# Exploring substitutions in a nanobody against a DUF2255 protein

The target is a DUF2255 family protein from Bacteroidota.

Target sequence: MNPMKQQQFPADFIEYLRSYTLVGVKGGTARETFLNIWMVEVAGRVFARSWAKSNKSWFTAFLEEGAGQLQYGQRVLNVRGVQTHDAELNLLIDDAYKAKYTQEHNLPYVAGITQPEYHYYTMEFIFDGLPA

Starting nanobody, numbered sequentially rather than by an antibody scheme: DVQLQASGGGSVQAGGSLRLSCVASQNISILNIMGWYRQVPGSQRERVALILNENTIYAGSVEGRFTISRDNAKNSIYLQMNNLKPEDSAVYYCRAISRYGYWGQGTQVTVSS

Structure prediction before any mutation:
């Protein structure tokens, strides 16, 4: 499969990301509920970072399973998850967090999640179709 | 795979201009993030200019002198470098920042006093 032919995220999802602070995430097929997390986009690509450094998180579920789902409002998307390793992309993602989460009560968490140690815990989500 | 070919480097006197070109092996309209980096011996590669879809970002040291542009019909990005200074001397690299990360071969720019 040519990776340059992958489907883009639905436009209403990208619009949702620009308007709402939280998106539900579920890694793999074993979990029943979505965990609400921060999520950002850079030039139409979608990313999130895990606060939890444990071996049992949405992040590790995507590393182990490769696939999962995102939830926004009443809608669900199938996605694949790929860990982000590119240092320059991680700096652009830092900027996206700082630009999106600007309310005073968010600032300590933005300062935390944009520390270099969290670059390791960065996942890119890739649209993989609508649920059946 | 995206293959990238950079060209247009050379030697110029300070105050001169050069235009770098980078041709991609596939349709660049779907490469969301592309740009130019440069490196002098003994330093890390530094960002010079990026295109993020319709937006551009420049290093402060080149803003107002360099212009990045994209021509989807020619599968190319360009770096127009005006009012060149000796400190702009470096090997310049083009890059596509996709999931797979692609670098072009470097092209040498040398600016003499």
């Amino acid at each position: 499969m040519n990776p340059m032919k992958q489907q883009q995220f639905p436009a209403d999802f990208i619009e949702y990301l620009r308007s709402y602070t939280l998106v539900g995430v579920k890694g793999g097929t074993a979990r029943e509920t979505f965990l609400n997390i921060w999520m950002v986009e850079v030039a139409g690509r979608v990313f999130a970072r895990s606060w939890a450094k444990s071996n049992k998180s949405w992040f590790t579920a995507f590393l182990e399973e490769g696939a999962g789902q995102l939830q926004y409002g009443q809608r669900v998307l199938n996605v694949r998850g790929v860990q982000t390793h590119d240092a320059e992309l991680n700096l652009l993602i830092d900027d996206a967090y700082k630009a999106k989460y600007t309310q005073e009560h968010n600032l300590p968490y933005v300062a935390g999640i944009t520390q270099p140690e969290y670059h390791y815990y960065t996942m890119e989500f890739i649209f993989d179709g609508l649920p059946a | 795979d995206v293959q990238l070919q950079a060209s247009g480097g050379g030697s110029v006197q300070a105050g001169g201009s050069l235009r770098l070109s980078c041709v991609a092996s596939q349709n660049i309209s779907i490469l969301n993030i592309m740009g130019w980096y440069r490196q002098v011996p003994g330093s890390q590669r530094e960002r010079v200019a990026l295109i993020l879809n319709e937006n551009t970002i420049y290093a402060g040291s080149v803003e107002g002198r360099f212009t990045i542009s994209r021509d989807n019909a020619k599968n190319s990005i360009y770096l127009q470098m005006n009012n060149l200074k000796p400190e702009d001397s470096a090997v310049y690299y083009c890059r596509a920042i996709s999931r797979y990360g692609y670098w072009g071969q470097g092209t040498q720019v040398t600016v003499s006093s």

All structures and binding effects described here are computed predictions, not laboratory measurements.

## S98F, R99T and Y102I

In the nanobody's CDR3, Ser98 grazes the target's Arg45, Arg99 rests on target Ile126 near the like-charged Arg80, and Tyr102 has no lasting contact. What happens when they become phenylalanine, threonine and isoleucine?

Result: Predicted binding is essentially unchanged. Phe98 lies against target Pro3 and hydrogen-bonds to Arg45 through its backbone, while Thr99 meets target Val82 and pairs backbones with Asp86. The new contacts bring no net gain, so the starting design remains the template, the best design so far and the basis for the next variant.

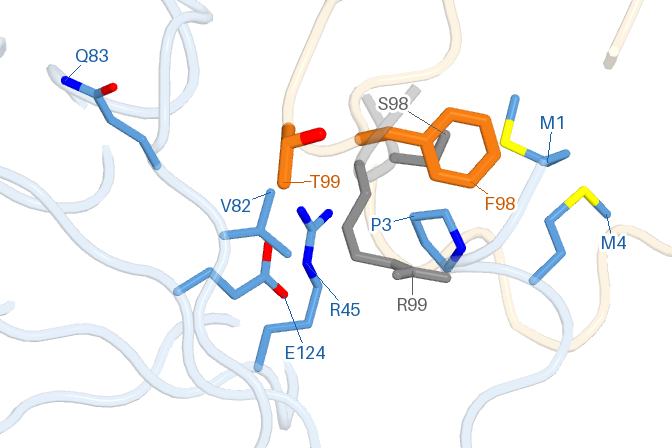
R99T and S98F, with old side chains in gray, new ones in orange and target residues, including Pro3, Arg45 and Val82, in blue. The close-ups each come from a single predicted structure, whose polar contacts are dashed; the text follows the consensus of the predictions, so the two can differ.

## R95K

Arg95 in CDR3 forms a salt bridge with the target's Asp86. Does it matter if lysine supplies the positive charge instead?

Result: Predicted binding is improved, and R95K enters the template. Lys95 keeps the bridge, while binder Tyr37 gains a hydrogen bond to target Glu88 and binder Ile33 meets target Ala43. Lysine's smaller charged tip may let the surrounding surfaces fit more closely.

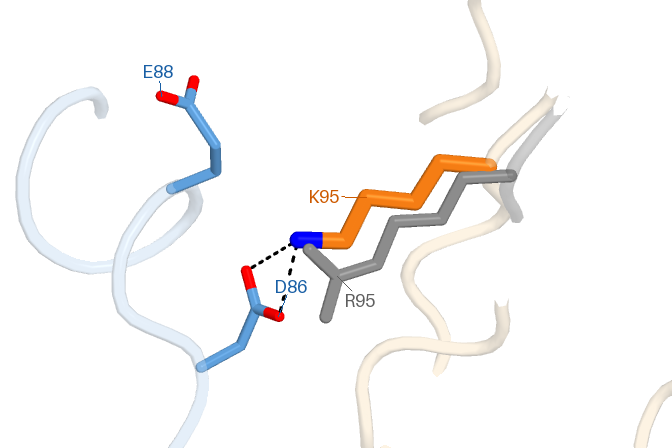
R95K beside the target's Asp86 and Glu88.

## I30T, L52P and S98T

Ile30 in CDR1 has no stable partner, Leu52 in CDR2 brushes target Ala43 and Leu92, and the Ser98 backbone hydrogen-bonds to target Arg45. How do threonine, proline and threonine fare in their places?

Result: The variant ranks far worse and cannot be placed reliably on the target. Proline might distort the start of CDR2 by restricting the backbone and removing an amide hydrogen, but the substitutions' effects cannot be separated.

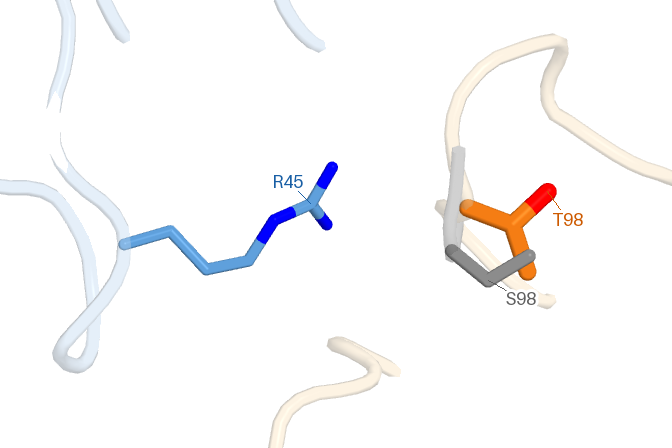
S98T with the target's Arg45.

## G101S

Gly101 in CDR3 makes only glancing contact with target Asp86. What does serine's small, polar side chain do here?

Result: Predicted binding is reduced. Ser101 hydrogen-bonds to Asp86, but the bond between binder Tyr37 and target Glu88 disappears. Making room for the side chain may shift the loop at a cost the new bond does not repay.

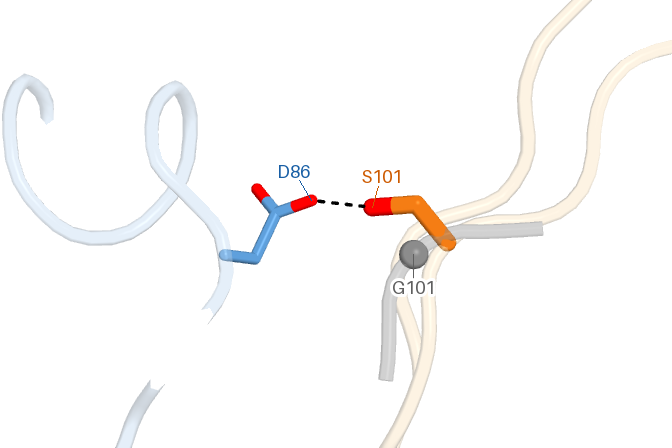
G101S next to the target's Asp86.

## G101R

The same Gly101, at the edge of the target's acidic Asp86, now becomes arginine. How does a long, positive side chain compare?

Result: It ranks far worse, and no dependable binding arrangement emerges. Opposite charges attract only usefully when the geometry allows, and this position probably needs glycine's compactness or backbone freedom.

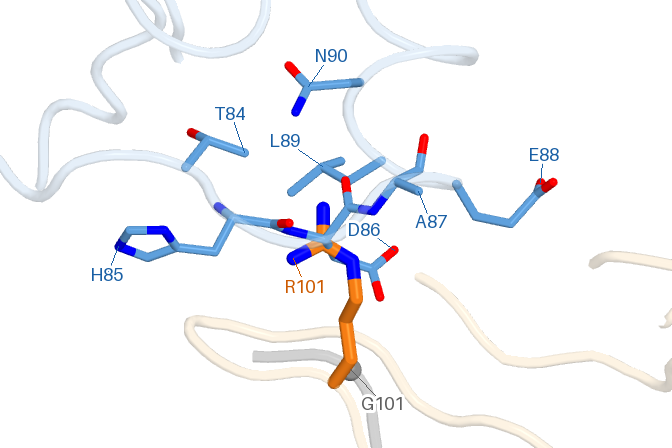
G101R laid onto the template's pose, near target residues Thr84 through Asn90.

## I57V, S98I and R99K

Ile57 in CDR2 has no regular target contact, Ser98 bonds through its backbone to target Arg45, and Arg99 lies on target Val82 near Arg80. What follows from substituting valine, isoleucine and lysine?

Result: This combination ranks worse. The backbone bond and the Val82 contact survive. Binder Arg47 gains a salt bridge to target Asp95, while binder Ile33 loses its contact with target Leu92. That lost hydrophobic packing may matter, though no single substitution can be blamed.

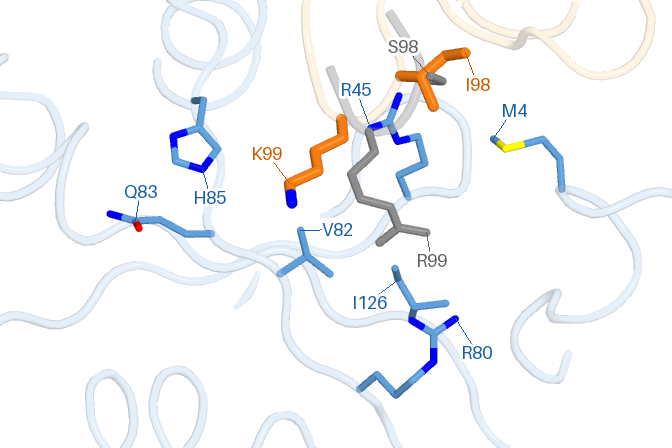
R99K and S98I among target residues including Arg45, Arg80 and Val82.

## I97N

Ile97 in CDR3 nestles against the target's Asp86, Glu88 and Leu89, and its backbone hydrogen-bonds to Arg45. What is the effect of asparagine, similar in size but polar?

Result: Predicted binding is sharply reduced, leaving the nanobody's placement uncertain. An amide gives up favorable contacts with water when buried, and the surface around Leu89 probably offers little in return.

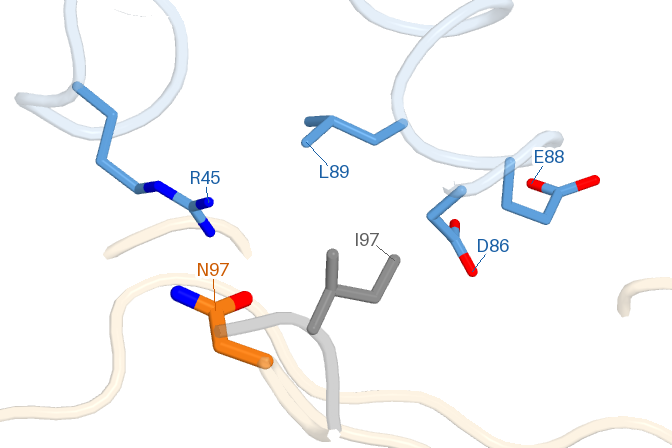
I97N superimposed on the template's pose, with target Arg45, Asp86, Glu88 and Leu89.

## I97Y

Tyrosine now replaces Ile97 against the same target patch of Asp86, Glu88 and Leu89. How does the site respond to a ring tipped with a hydroxyl?

Result: The variant ranks far below the template, with no convincing complex. Either the ring's bulk or its polar tip could be responsible, and this variant alone cannot tell them apart.

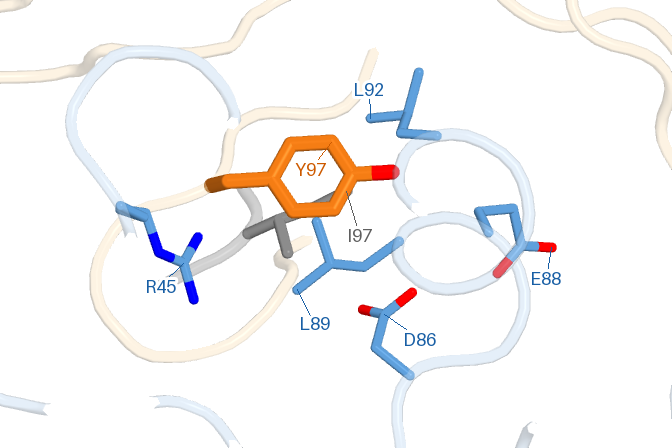
I97Y with the target's Arg45, Asp86, Glu88, Leu89 and Leu92.

## R99N

Binder Arg99 touches target Val82 and sits near the positive Arg80. Does neutral asparagine make a difference?

Result: Predicted binding is about the same, so the template keeps arginine. Asn99 holds on to Val82 and adds backbone hydrogen bonds with target His85 and Asp86. Binder Ile30 reaches target Gln6, but binder Tyr37 loses its bond to target Glu88. Any relief from charge repulsion seems small or offset elsewhere.

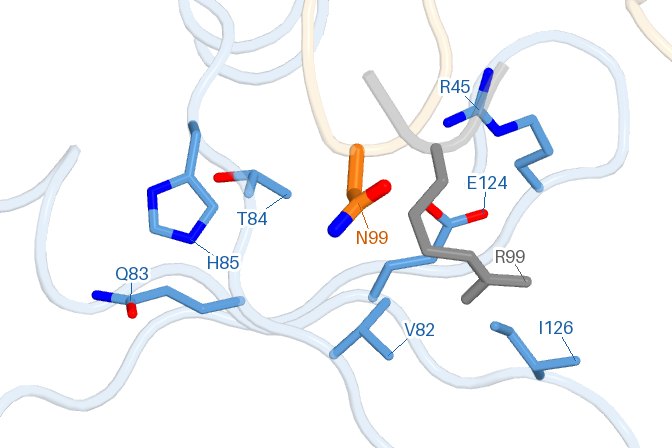
R99N near target residues including Val82, His85 and Glu124.

## G101A

Alanine adds just a methyl group to Gly101, which skims target Asp86. Does so small a substitution register?

Result: Predicted binding is greatly reduced, and the complex has no reliable geometry. Serine, arginine and alanine all trail glycine, suggesting a tight space or a backbone shape that disfavors side chains. Serine's hydrogen bond may explain its milder penalty.

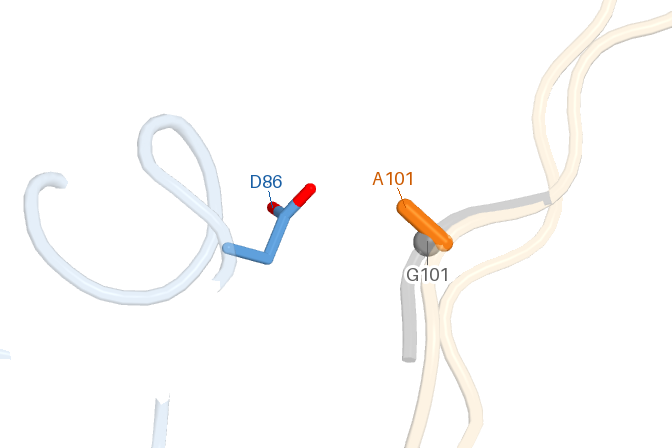
G101A alongside the target's Asp86.

## S98V

Ser98 uses its backbone to hydrogen-bond with target Arg45. What happens when its side chain becomes a branched, nonpolar valine?

Result: The variant ranks worse, although the backbone bond persists. The contacts do not explain the drop. One possibility is that branching at the beta carbon, right beside the backbone, strains the loop. Threonine and isoleucine share that shape and appear in worse-ranking combinations, whereas phenylalanine lacks it and appears in a neutral one.

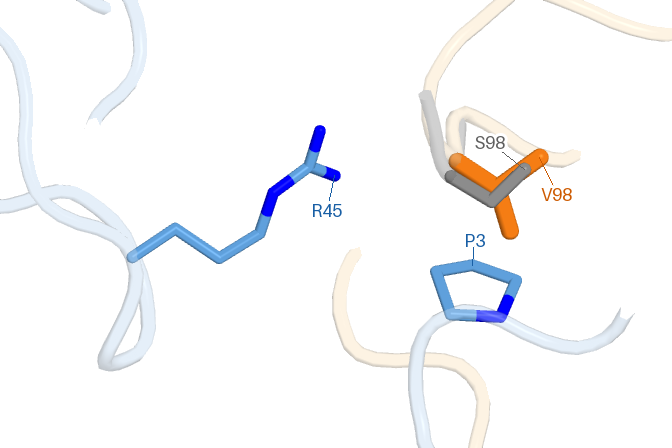
S98V with the target's Pro3 and Arg45.

## I30N, N53G and I97F

Ile30 has no consistent partner, Asn53 in CDR2 leans on target Ala43, and Ile97 contacts target Asp86, Glu88 and Leu89. How do asparagine, glycine and phenylalanine perform together?

Result: Predicted binding is improved, and all three join the template. Phe97 keeps the backbone bond to target Arg45 and lies along the helix at Glu88, Leu89 and Leu92. Asn30 finds no steady partner, and Gly53 only brushes Ala43.

Elsewhere, binder Ile33 trades target Leu92 for Val42, binder Lys95 settles against target Glu88, and binder Arg99 forms a salt bridge with target Glu124. Glu88 loses its hydrogen bond to binder Tyr37 and its bridge to binder Arg47. A nonpolar ring against leucines is a plausible source of the gain, though its contribution is not isolated. Since a ring fits here, tyrosine's problem may be its hydroxyl.

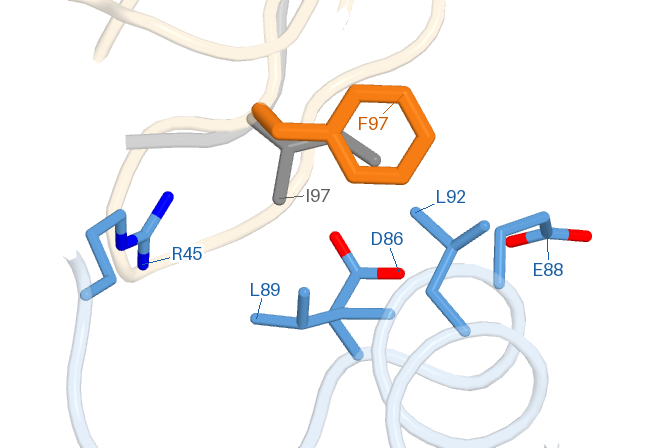
I97F facing the target's Arg45, Asp86, Glu88, Leu89 and Leu92.

## K95R

Lys95 now bridges to target Asp86 and rests against Glu88. How does the original arginine do in these altered surroundings?

Result: It ranks worse, so lysine stays. Arg95 makes the same contacts, which leaves the cause unclear. Still, lysine is preferred in both backgrounds, perhaps because arginine's broad, flat tip fits less comfortably.

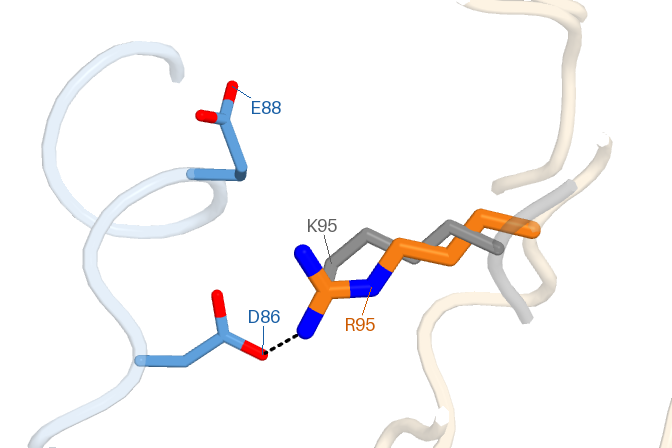
K95R next to the target's Asp86 and Glu88.

## F97A

Phe97 covers the target's Glu88, Leu89 and Leu92 and bonds through its backbone to Arg45. What does trimming it to alanine do?

Result: Predicted binding is much reduced, with no trustworthy placement on the target. Alanine has the same backbone groups, so the loss points to the side chain. Together with the other variants at position 97, this suggests a need for substantial, wholly nonpolar bulk.

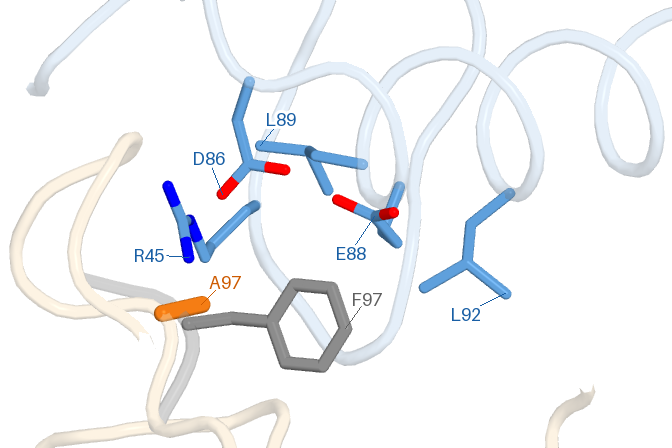
F97A overlaid on the template's pose, with target residues including Glu88, Leu89 and Leu92.

## S98A

In the current template, Ser98 only lightly touches target Arg45. What comes of removing its hydroxyl to leave alanine?

Result: The variant ranks better and becomes the template. Ala98 contacts target Met4 and makes the backbone hydrogen bond to Arg45, while binder Lys95 adds a salt bridge to target Glu88. Binder Arg99 gains a backbone bond with target Pro3, loses its Glu124 bridge and comes near Arg80. A methyl group may offer nonpolar contact without valine's awkward branching.

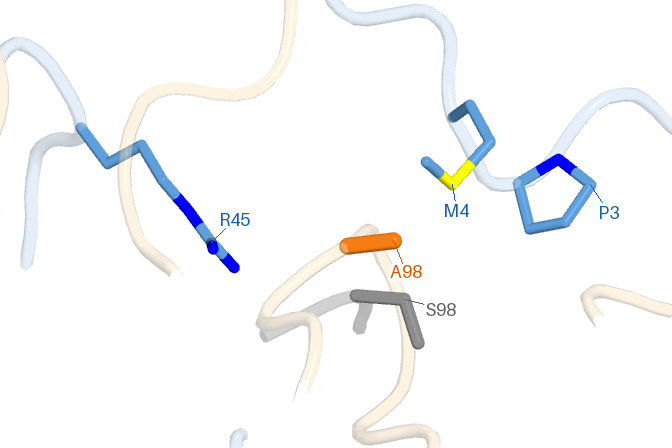
S98A with the target's Pro3, Met4 and Arg45.

## N55K

Asn55 in CDR2 has no persistent contact with the target. Does a longer, positively charged lysine alter anything?

Result: Predicted binding is effectively unchanged, and the substitution is not kept. Lys55 also finds no partner, as expected if it faces solvent. Binder Arg99 moves away from target Arg80 without apparent benefit.

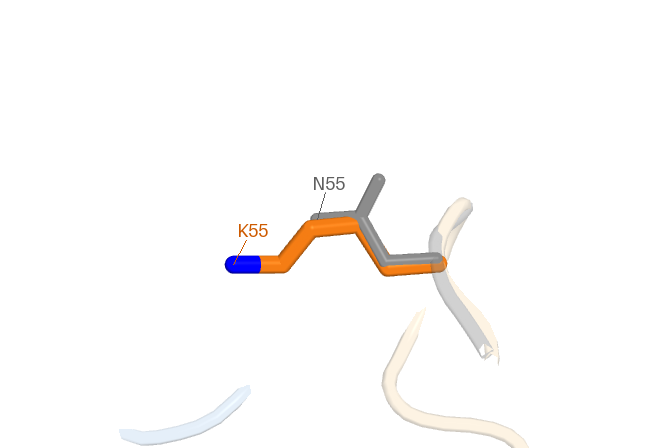
N55K, with no target residue close enough to be drawn.

## Y100P

Tyr100 sits in CDR3 without a stable target contact. What happens when proline, whose ring constrains the backbone, takes its place?

Result: Predicted binding is improved, and Y100P is kept. Pro100 has no steady contact either, but its neighbors rearrange. Binder Arg99 regains its salt bridge to target Glu124 and sits near Arg45 instead of Arg80, while binder Ala98 loses its backbone bond to target Arg45. Proline may act indirectly, holding CDR3 in a shape that suits the target.

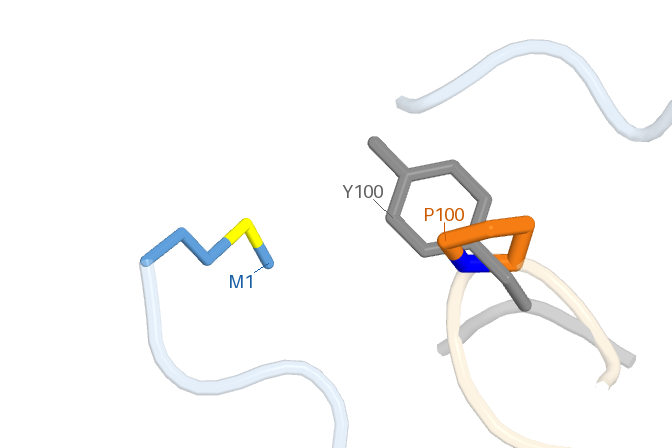
Y100P with the target's Met1.

## The final design

The best design carries I30N, N53G, R95K, I97F, S98A and Y100P. It ranks far better than the starting nanobody, and its interface is predicted with confidence.

Final sequence: DVQLQASGGGSVQAGGSLRLSCVASQNISNLNIMGWYRQVPGSQRERVALILGENTIYAGSVEGRFTISRDNAKNSIYLQMNNLKPEDSAVYYCKAFARPGYWGQGTQVTVSS

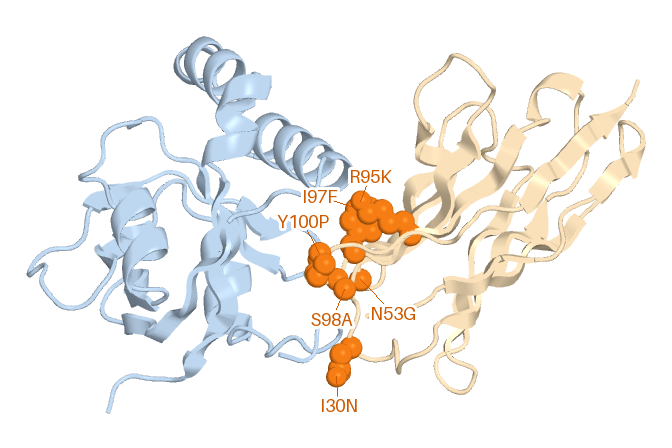
The whole final complex, with the target in pale blue, the binder in pale orange and side chains that differ from the start as orange spheres.

## What this target wants from a binder

The predictions favor a large, nonpolar side chain at binder position 97, lying against the target helix at Glu88, Leu89 and Leu92. Phenylalanine fills that role in the best design. Beside it, lysine is preferred to arginine at position 95, where it pairs with target Asp86 and Glu88. The binder's Tyr37 and Trp103 also press against Glu88, its Arg47 and Leu50 cover Leu92, and Arg47 bridges to target Asp95.

Around this core, binder Asn32 hydrogen-bonds to the backbone of target Ala43, and binder Ile33 rests on Val42 and Ala43. Near the target's N-terminus, Met4 is surrounded by binder Val2, Gln26, Ile28 and Leu31, while Pro3 meets binder Ala98 and Tyr102. Most of these supporting positions are untested by substitution.

In the rest of CDR3, loop shape appears to matter most: the predictions favor alanine at 98, proline at 100 and glycine at 101. Position 99 is more tolerant, since arginine reaches target Glu124 and Ile126 in the final design but asparagine ranks about equally in an earlier template.

The predictions disfavor asparagine, tyrosine or alanine at 97, valine and possibly other beta-branched residues at 98, and every side chain tried at 101. Proline at 52 is suspect too, although it appears only in combination.